Engineer: A phenylalanine sits between a leucine and a threonine on one strand of our target, a MazF family transcriptional regulator from Gammaproteobacteria.

The target sequence is: MGALTTGQVVVLPFPFSDLTQNKSRPALLLANAERGDWVACQITSRAYTDIRAIEINNDNFIDGSLHCVSYARVGKLFTAHESLFSGIVGKLGEEKLNEIKSAVISLLQNTNDTSL

The starting 71-residue minibinder is: DKDKKYEEFTVTLPVMGKEVKFNLALEKNGKESKFIKKGSKVSLTPSSSENPKKAFEKHLKALIKALEKNQ

Here is the predicted structure of the unmutated complex.
Amino acid sequence: MGALTTGQVVVLPFPFSDLTQNKSRPALLLANAERGDWVACQITSRAYTDIRAIEINNDNFIDGSLHCVSYARVGKLFTAHESLFSGIVGKLGEEKLNEIKSAVISLLQNTNDTSL
Amino acid sequence: DKDKKYEEFTVTLPVMGKEVKFNLALEKNGKESKFIKKGSKVSLTPSSSENPKKAFEKHLKALIKALEKNQ
């Protein structure tokens, strides 16, 4: 696998599922956590009722793409070792990446600030 | 049914110059860590078998640093 960077979308087995199920899901790399670990955000093709999900479409990629309109679930962060990544499907452009980062910042800060 | 046990702890870290207190619960099996605050549902699951609290703090710090990088 080539060098990984923030903003890339990778594919890996879903971290909360039994790996023997052979399900792979996309995830957005948000932070290099050293020793091959990355903090990532789940990407899904279904919006659900998650009002915090941020839409990703093909125009948002500077390289590669996903097959359909997808959603970054900014409240569903996880860490994974890069050895789990089966491939890189693309990289988001700076504008969409910054939108997602700002949403994560707001969620983190909101835990100390109940709207004060 | 008592499989769901949590170790609770707090971490205080600056986020964009604002001190943020994270009230966290780590499940006894070490498979799930949740960001527990009213109005927010951020979860961060450690990937390694290292000390889960230490790994979680390290990964949270890395996330915050990366979020601030484009400022």

How do they meet?

Analyst: Every structure and binding outcome here is computed; nothing is measured. Binder Ser43 to Ser47 pair with the target strand around that phenylalanine, Phe78. The binder's helix lies against target Leu30 to Ala33 and the helix bearing Val104. Each variant is compared with the parent, the best design so far.

Engineer: Gain, loss or no change from p.Met16Ser/p.Leu63Ile?

Analyst: A large predicted loss. In the parent, Met16 contacts target Ile105, and Leu63 nestles against target Leu30, Ala31 and Val39. The variant has no reliable pose. Shrinking one hydrophobic side chain and reshaping another could each contribute.

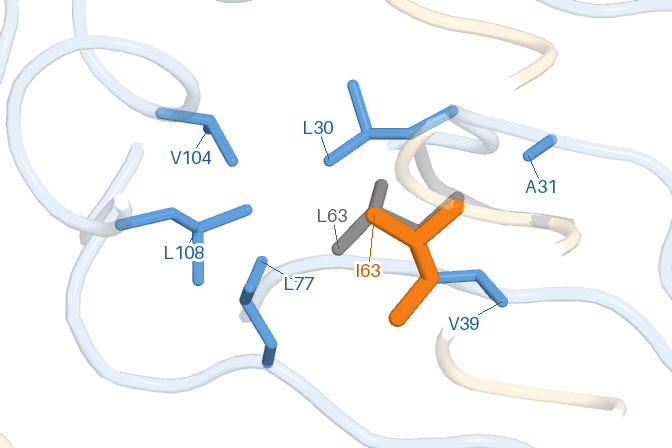
Binder p.Leu63Ile near target Leu30, Ala31 and Val39, with the old side chain gray, the new one orange and target residues blue. Dashes in these pictures mark polar contacts in a single prediction; the discussion ignores those that don't recur across predictions.

Engineer: What would you expect from p.Phe35Asn/p.Ser47Ile?

Analyst: Weaker binding is expected. Binder position 35 makes no lasting contact either way. Ile47 reaches target Phe14, Phe78 and Ala80 but gives up serine's hydrogen bond to target Asp37, which binder His59 picks up. The lost hydroxyl may matter, or Phe35 may support the binder's fold.

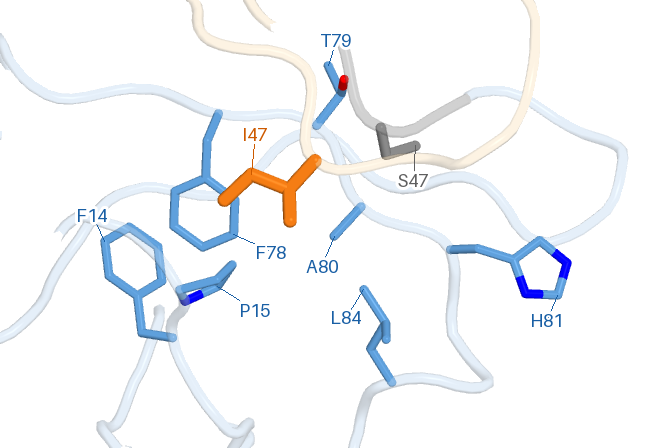
Binder p.Ser47Ile near target Phe14, Phe78 and Ala80.

Engineer: Say what p.Lys37Tyr/p.Ala62Val does to the interaction.

Analyst: Nothing notable in the prediction. Binder Tyr37 leans on target Thr111, which lysine only grazed, and Val62 keeps alanine's contact with target Ala33. Binder Ser43 loses its backbone bond to target Gly75, so gains and losses may cancel.

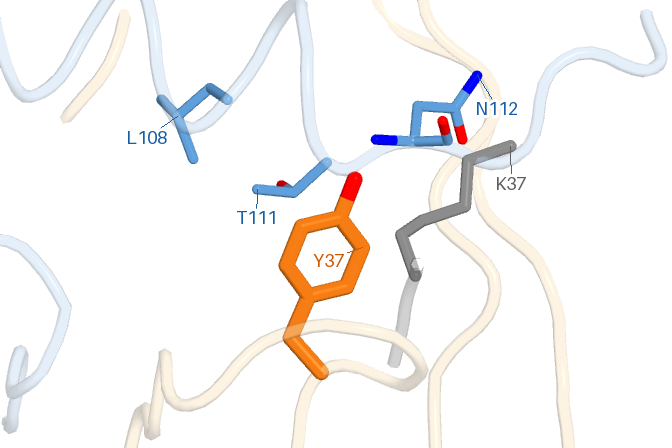
Binder p.Lys37Tyr near target Leu108 and Thr111, with the old binder overlaid on the new pose.

Engineer: Is it correct that p.Lys41Gly/p.Val42Phe outperforms the parent?

Analyst: Correct, by a wide predicted margin, and it becomes the parent. Binder Phe42 keeps valine's contacts with target Leu77 and Leu107 and adds Leu108, while binder Leu63 now reaches Leu77. Position 41 only brushes the target either way. The ring plausibly fills a leucine-lined hollow, though glycine may help the loop accommodate it.

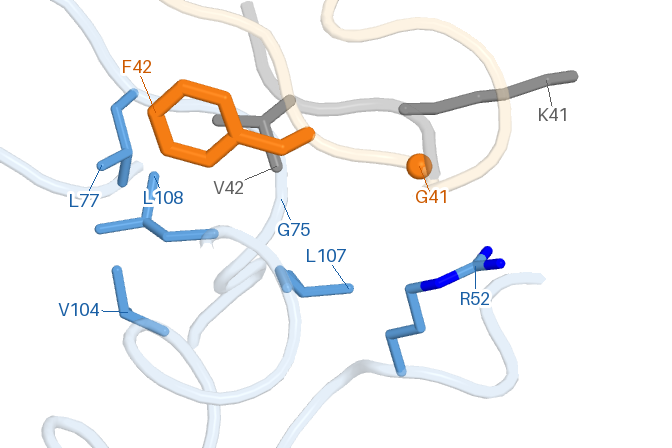
Binder p.Lys41Gly/p.Val42Phe near target Gly75, Leu77, Leu107 and Leu108.

Engineer: Does p.Gly39Ala weaken the interaction?

Analyst: Yes, sharply, in the model. Binder Gly39 only skims target Asn112, and alanine finds no steady partner. Binder Lys37 loses its hydrogen bond to the target's Asn110 backbone, and Phe42 leaves target Leu107. The loop may need a conformation that only glycine adopts easily.

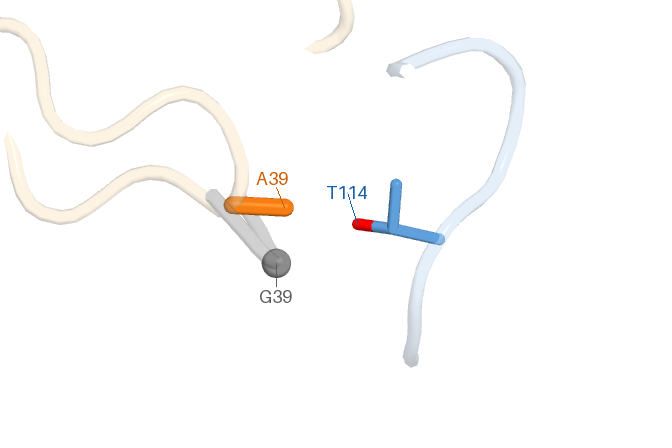
Binder p.Gly39Ala near target Thr114, with the old binder overlaid on the new pose.

Engineer: Is p.Leu63Asn/p.Asn70Phe predicted to bind more weakly than the parent, or more strongly?

Analyst: Much more weakly, the prediction says. No dependable pose emerges. A polar amide probably suits Leu63's hydrophobic surroundings poorly, and phenylalanine cannot reproduce binder Asn70's side-chain hydrogen bond to target Asn98.

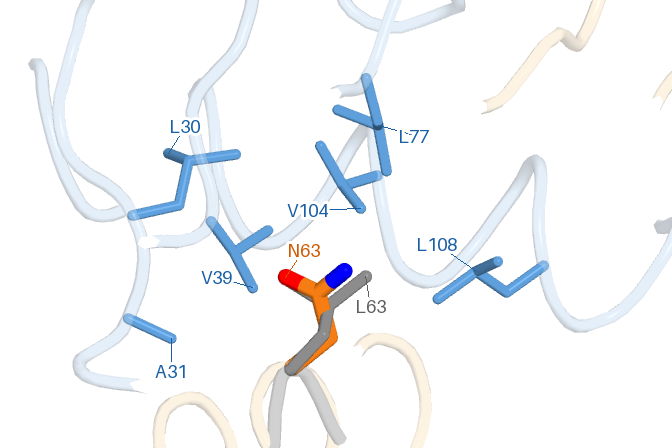
Binder p.Leu63Asn near target Leu30, Val39 and Leu77.

Engineer: Gain, loss or no change from p.Ser43Ala/p.Asn70Pro?

Analyst: A predicted loss. Binder Ala43 retains the backbone bonds to target Gly75 and Leu77, but Pro70 abandons target Asn98 and Lys101. Binder Lys37 also lets go of target Asn110. Proline may disturb the helix end, though the missing serine hydroxyl could count too.

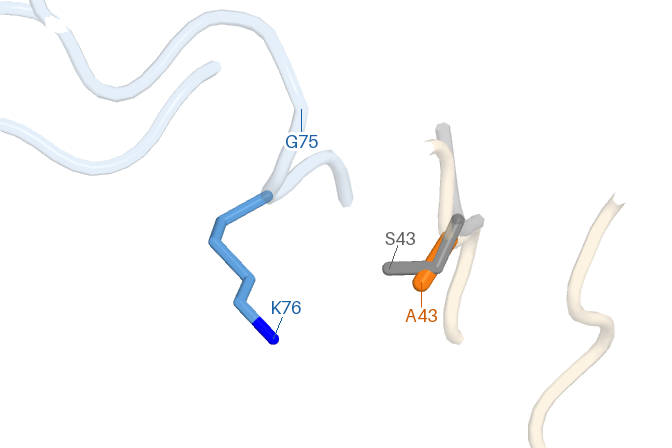
Binder p.Ser43Ala near target Gly75 and Lys76.

Engineer: What would you expect from p.Pro46Ile?

Analyst: Stronger binding is predicted, so this becomes the parent. The contacts don't explain it: both residues merely graze target Thr79, while binder Phe42 loses target Leu107 and His59 loses its hydrogen bond to Thr79. Isoleucine favors strands and restores a backbone NH, so it may steady the binder's pairing strand.

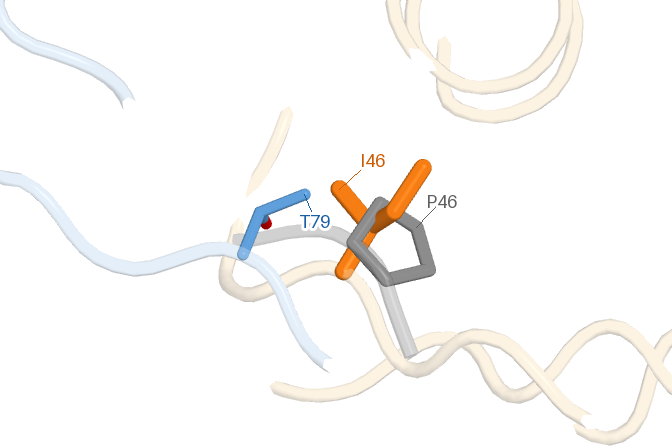
Binder p.Pro46Ile near target Thr79.

Engineer: What does p.Leu63Tyr/p.Gln71Tyr do to the interaction?

Analyst: It loosens it greatly in the model. Binder Tyr63 trades target Leu77 for Val104 and Leu108, and Tyr71 settles on target Ser102, where glutamine had little contact. Binder Ala62 leaves target Ala33, and Lys37 leaves Leu108. The bulk at 63 may displace its neighbors, although it isn't tested alone.

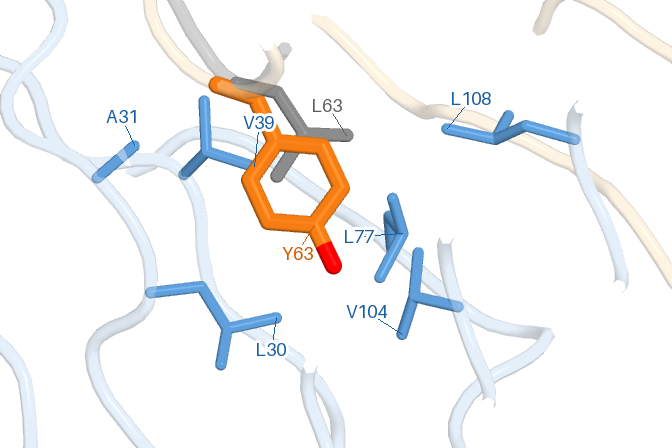
Binder p.Leu63Tyr near target Leu77, Val104 and Leu108.

Engineer: Is it correct that p.Lys37Gln/p.Lys58Glu beats the parent?

Analyst: Incorrect; predicted performance is on par. Binder Gln37 bonds to the target's Leu108 backbone, replacing lysine's packing there and its bond to Asn110. Binder Lys58 is only marginally near target Arg35, and glutamate forms no lasting contact, which may be why reversing the charge brings no evident benefit.

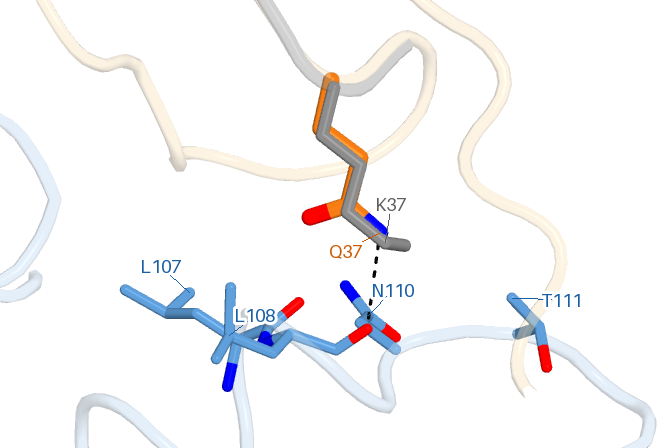
Binder p.Lys37Gln near target Leu108 and Asn110.

Engineer: Does p.Ser40Gln/p.Leu67Phe weaken the interaction?

Analyst: Yes, the predicted weakening is large. Binder Gln40 hydrogen-bonds to target Arg52 and Asn110, which serine hardly reached. Phe67 adds target Leu30 to leucine's partners Lys101, Val104 and Ile105. But binder Leu63 loses target Leu77, and Ser43 loses a bond to Gly75, so the additions may strain the existing fit.

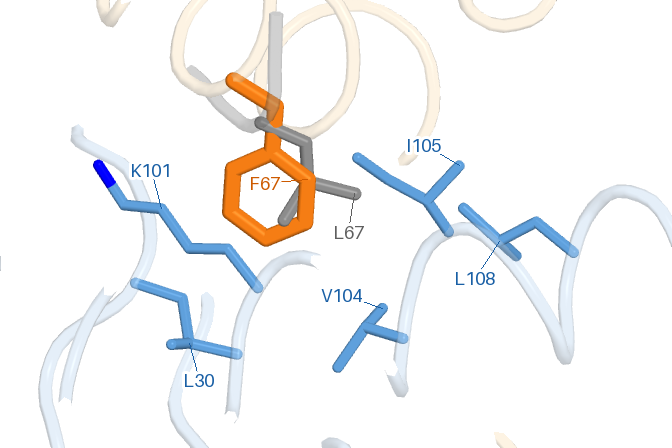
Binder p.Leu67Phe near target Leu30, Lys101, Val104 and Ile105.

Engineer: Would p.Thr45Pro/p.Lys58Glu be expected to bind more weakly or more strongly?

Analyst: Far more weakly, as predicted by the model. Binder Thr45 pairs its backbone with target Leu77 and Thr79. Proline, lacking an NH, contacts target Phe78 but drops the Leu77 bond, and binder Ser43 unpairs from target Gly75. Glu58 again has no steady partner and appeared in a neutral variant, so proline is the likelier cause.

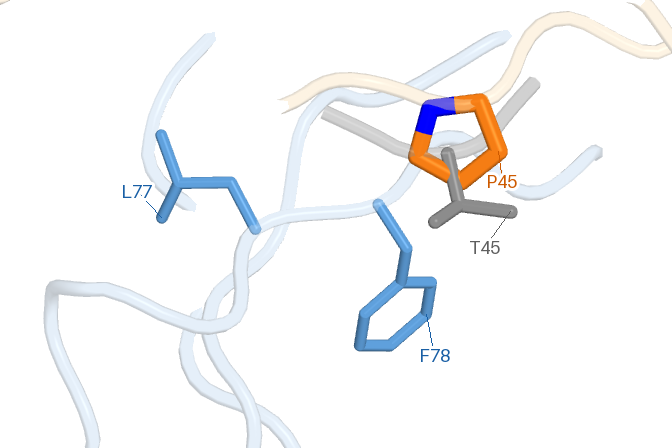
Binder p.Thr45Pro near target Leu77 and Phe78.

Engineer: Gain, loss or no change from p.Leu67Phe alone?

Analyst: A predicted loss. The ring again reaches target Leu30, while binder Leu63 loses target Leu77 and Lys37 loses Leu108. Phenylalanine seems too bulky here. The drop is smaller than with Gln40 present, suggesting that glutamine carries its own cost.

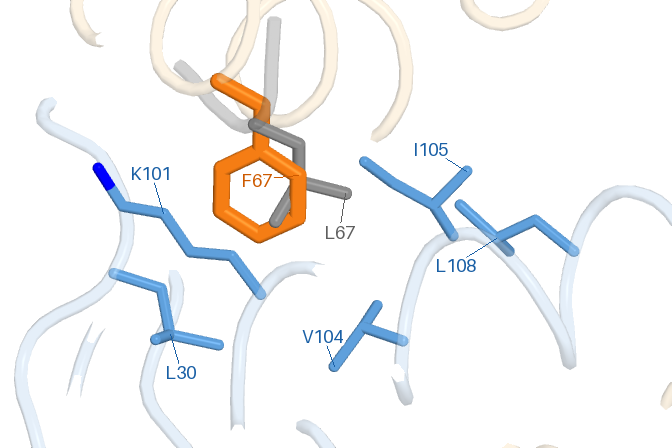
Binder p.Leu67Phe near target Leu30, Val104 and Leu108.

Engineer: What would you expect from p.His59Met/p.Leu67Ile?

Analyst: Expect roughly unchanged binding. Binder Met59 keeps histidine's contacts with target Ala33 and Thr79 and extends to target Asp37 and Val39. Ile67 touches the same residues as leucine, probably because it is similar in size and just as nonpolar.

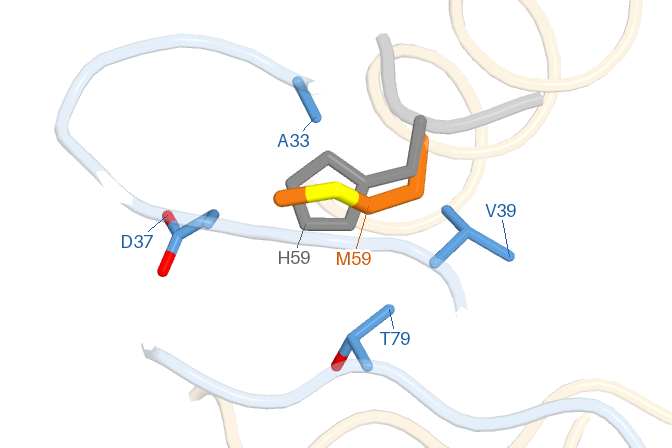
Binder p.His59Met near target Ala33, Asp37, Val39 and Thr79.

Engineer: Say what p.Gly39Tyr/p.Phe42His does to the interaction.

Analyst: It is predicted to loosen it severely. Binder Tyr39 rests against target Asn110 and Asp113 but forfeits the backbone bond to Asp113 that glycine makes in this parent. His42 leaves target Leu77 and Leu108 to hydrogen-bond with Arg52. A stiffer loop and a vacated hydrophobic patch could both be responsible.

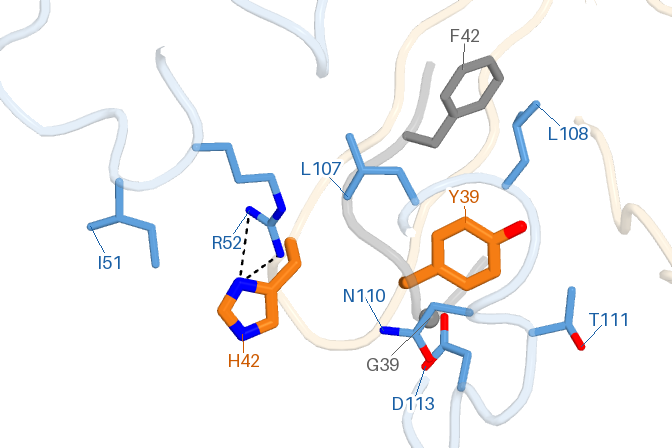
Binder p.Gly39Tyr/p.Phe42His near target Arg52, Leu108, Asn110 and Asp113, with the old binder overlaid on the new pose.

Engineer: Is it correct that p.Gly41Val/p.Phe42Ser outperforms the parent?

Analyst: Incorrect; it falls far short in the prediction. Binder Val41 gains a backbone bond to target Lys76, but Ser42 touches only target Gly75, and binder Leu63 loses Leu77 as well. Serine is presumably too small and polar to cover the target's leucines, and valine may restrict the loop.

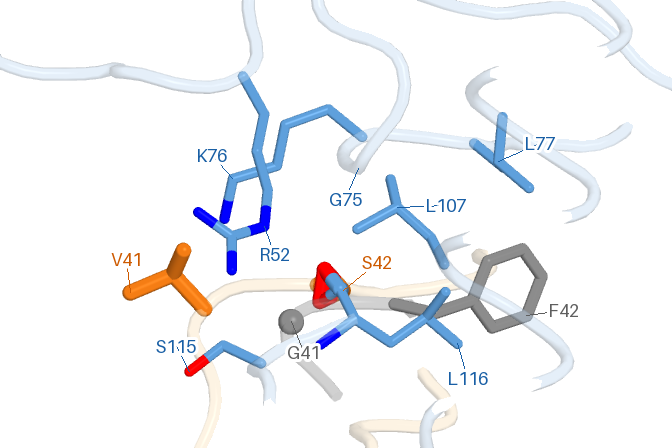
Binder p.Gly41Val/p.Phe42Ser near target Gly75, Lys76 and Leu77.

Engineer: Does p.Val15Thr weaken the interaction?

Analyst: Yes, heavily, as modelled. Binder Val15 lies against target Gln109 and bonds to it through the backbone, whereas threonine scarcely reaches it. Binder Val20 loses Gln109 too. The shapes are nearly identical, so swapping a methyl for a hydroxyl probably upsets a small nonpolar cluster.

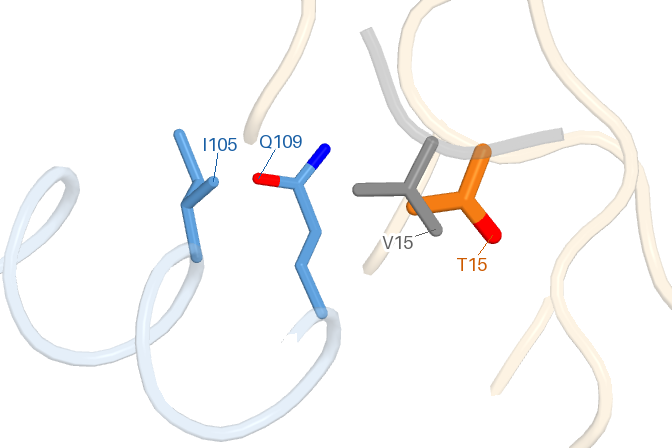
Binder p.Val15Thr near target Ile105 and Gln109.

Engineer: Which design comes out best overall?

Analyst: The one carrying p.Lys41Gly/p.Val42Phe/p.Pro46Ile. It is predicted to bind far better than the start, with a confidently modelled interface.

Its sequence is: DKDKKYEEFTVTLPVMGKEVKFNLALEKNGKESKFIKKGSGFSLTISSSENPKKAFEKHLKALIKALEKNQ

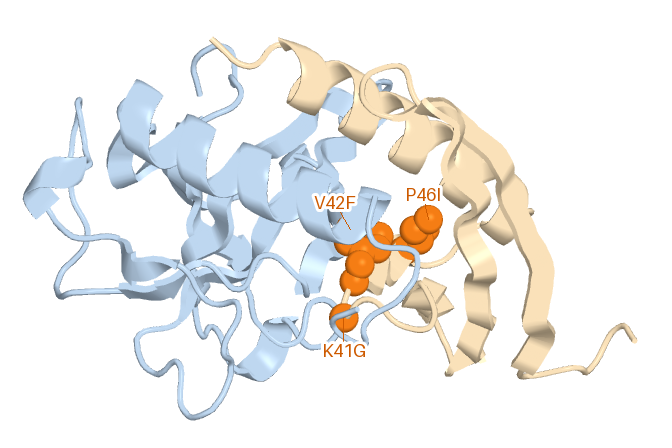
The final complex, with the target pale blue, the binder pale orange and the side chains changed from the start as orange spheres.

Engineer: So what does this target want from a binder?

Analyst: The predictions favor a binder strand, Ser43 to Thr45, paired through its backbone with target Gly75, Leu77 and Thr79. Leu44 covers target Phe78, and isoleucine does better than proline at 46. The preceding loop favors glycine at 39, and Gly41 together with Phe42, whose ring lies on target Leu77 and Leu108.

On the binder's helix, they favor medium-sized aliphatic side chains: leucine at 63 against target Leu30, Val39 and Leu77, and leucine or perhaps isoleucine at 67 against target Val104 and Ile105. Binder Val15 holds target Gln109, with Met16 on neighboring Ile105. Binder positions 37, 58, 59 and 62 look more tolerant.

They argue against threonine at 15, a side chain at 39 and phenylalanine at 67. On evidence from combined mutations only, they also disfavor proline at 45, polar residues at 42 and replacing Leu63. Extra contacts tend not to pay when they disturb the strand pairing or the hydrophobic packing beside it.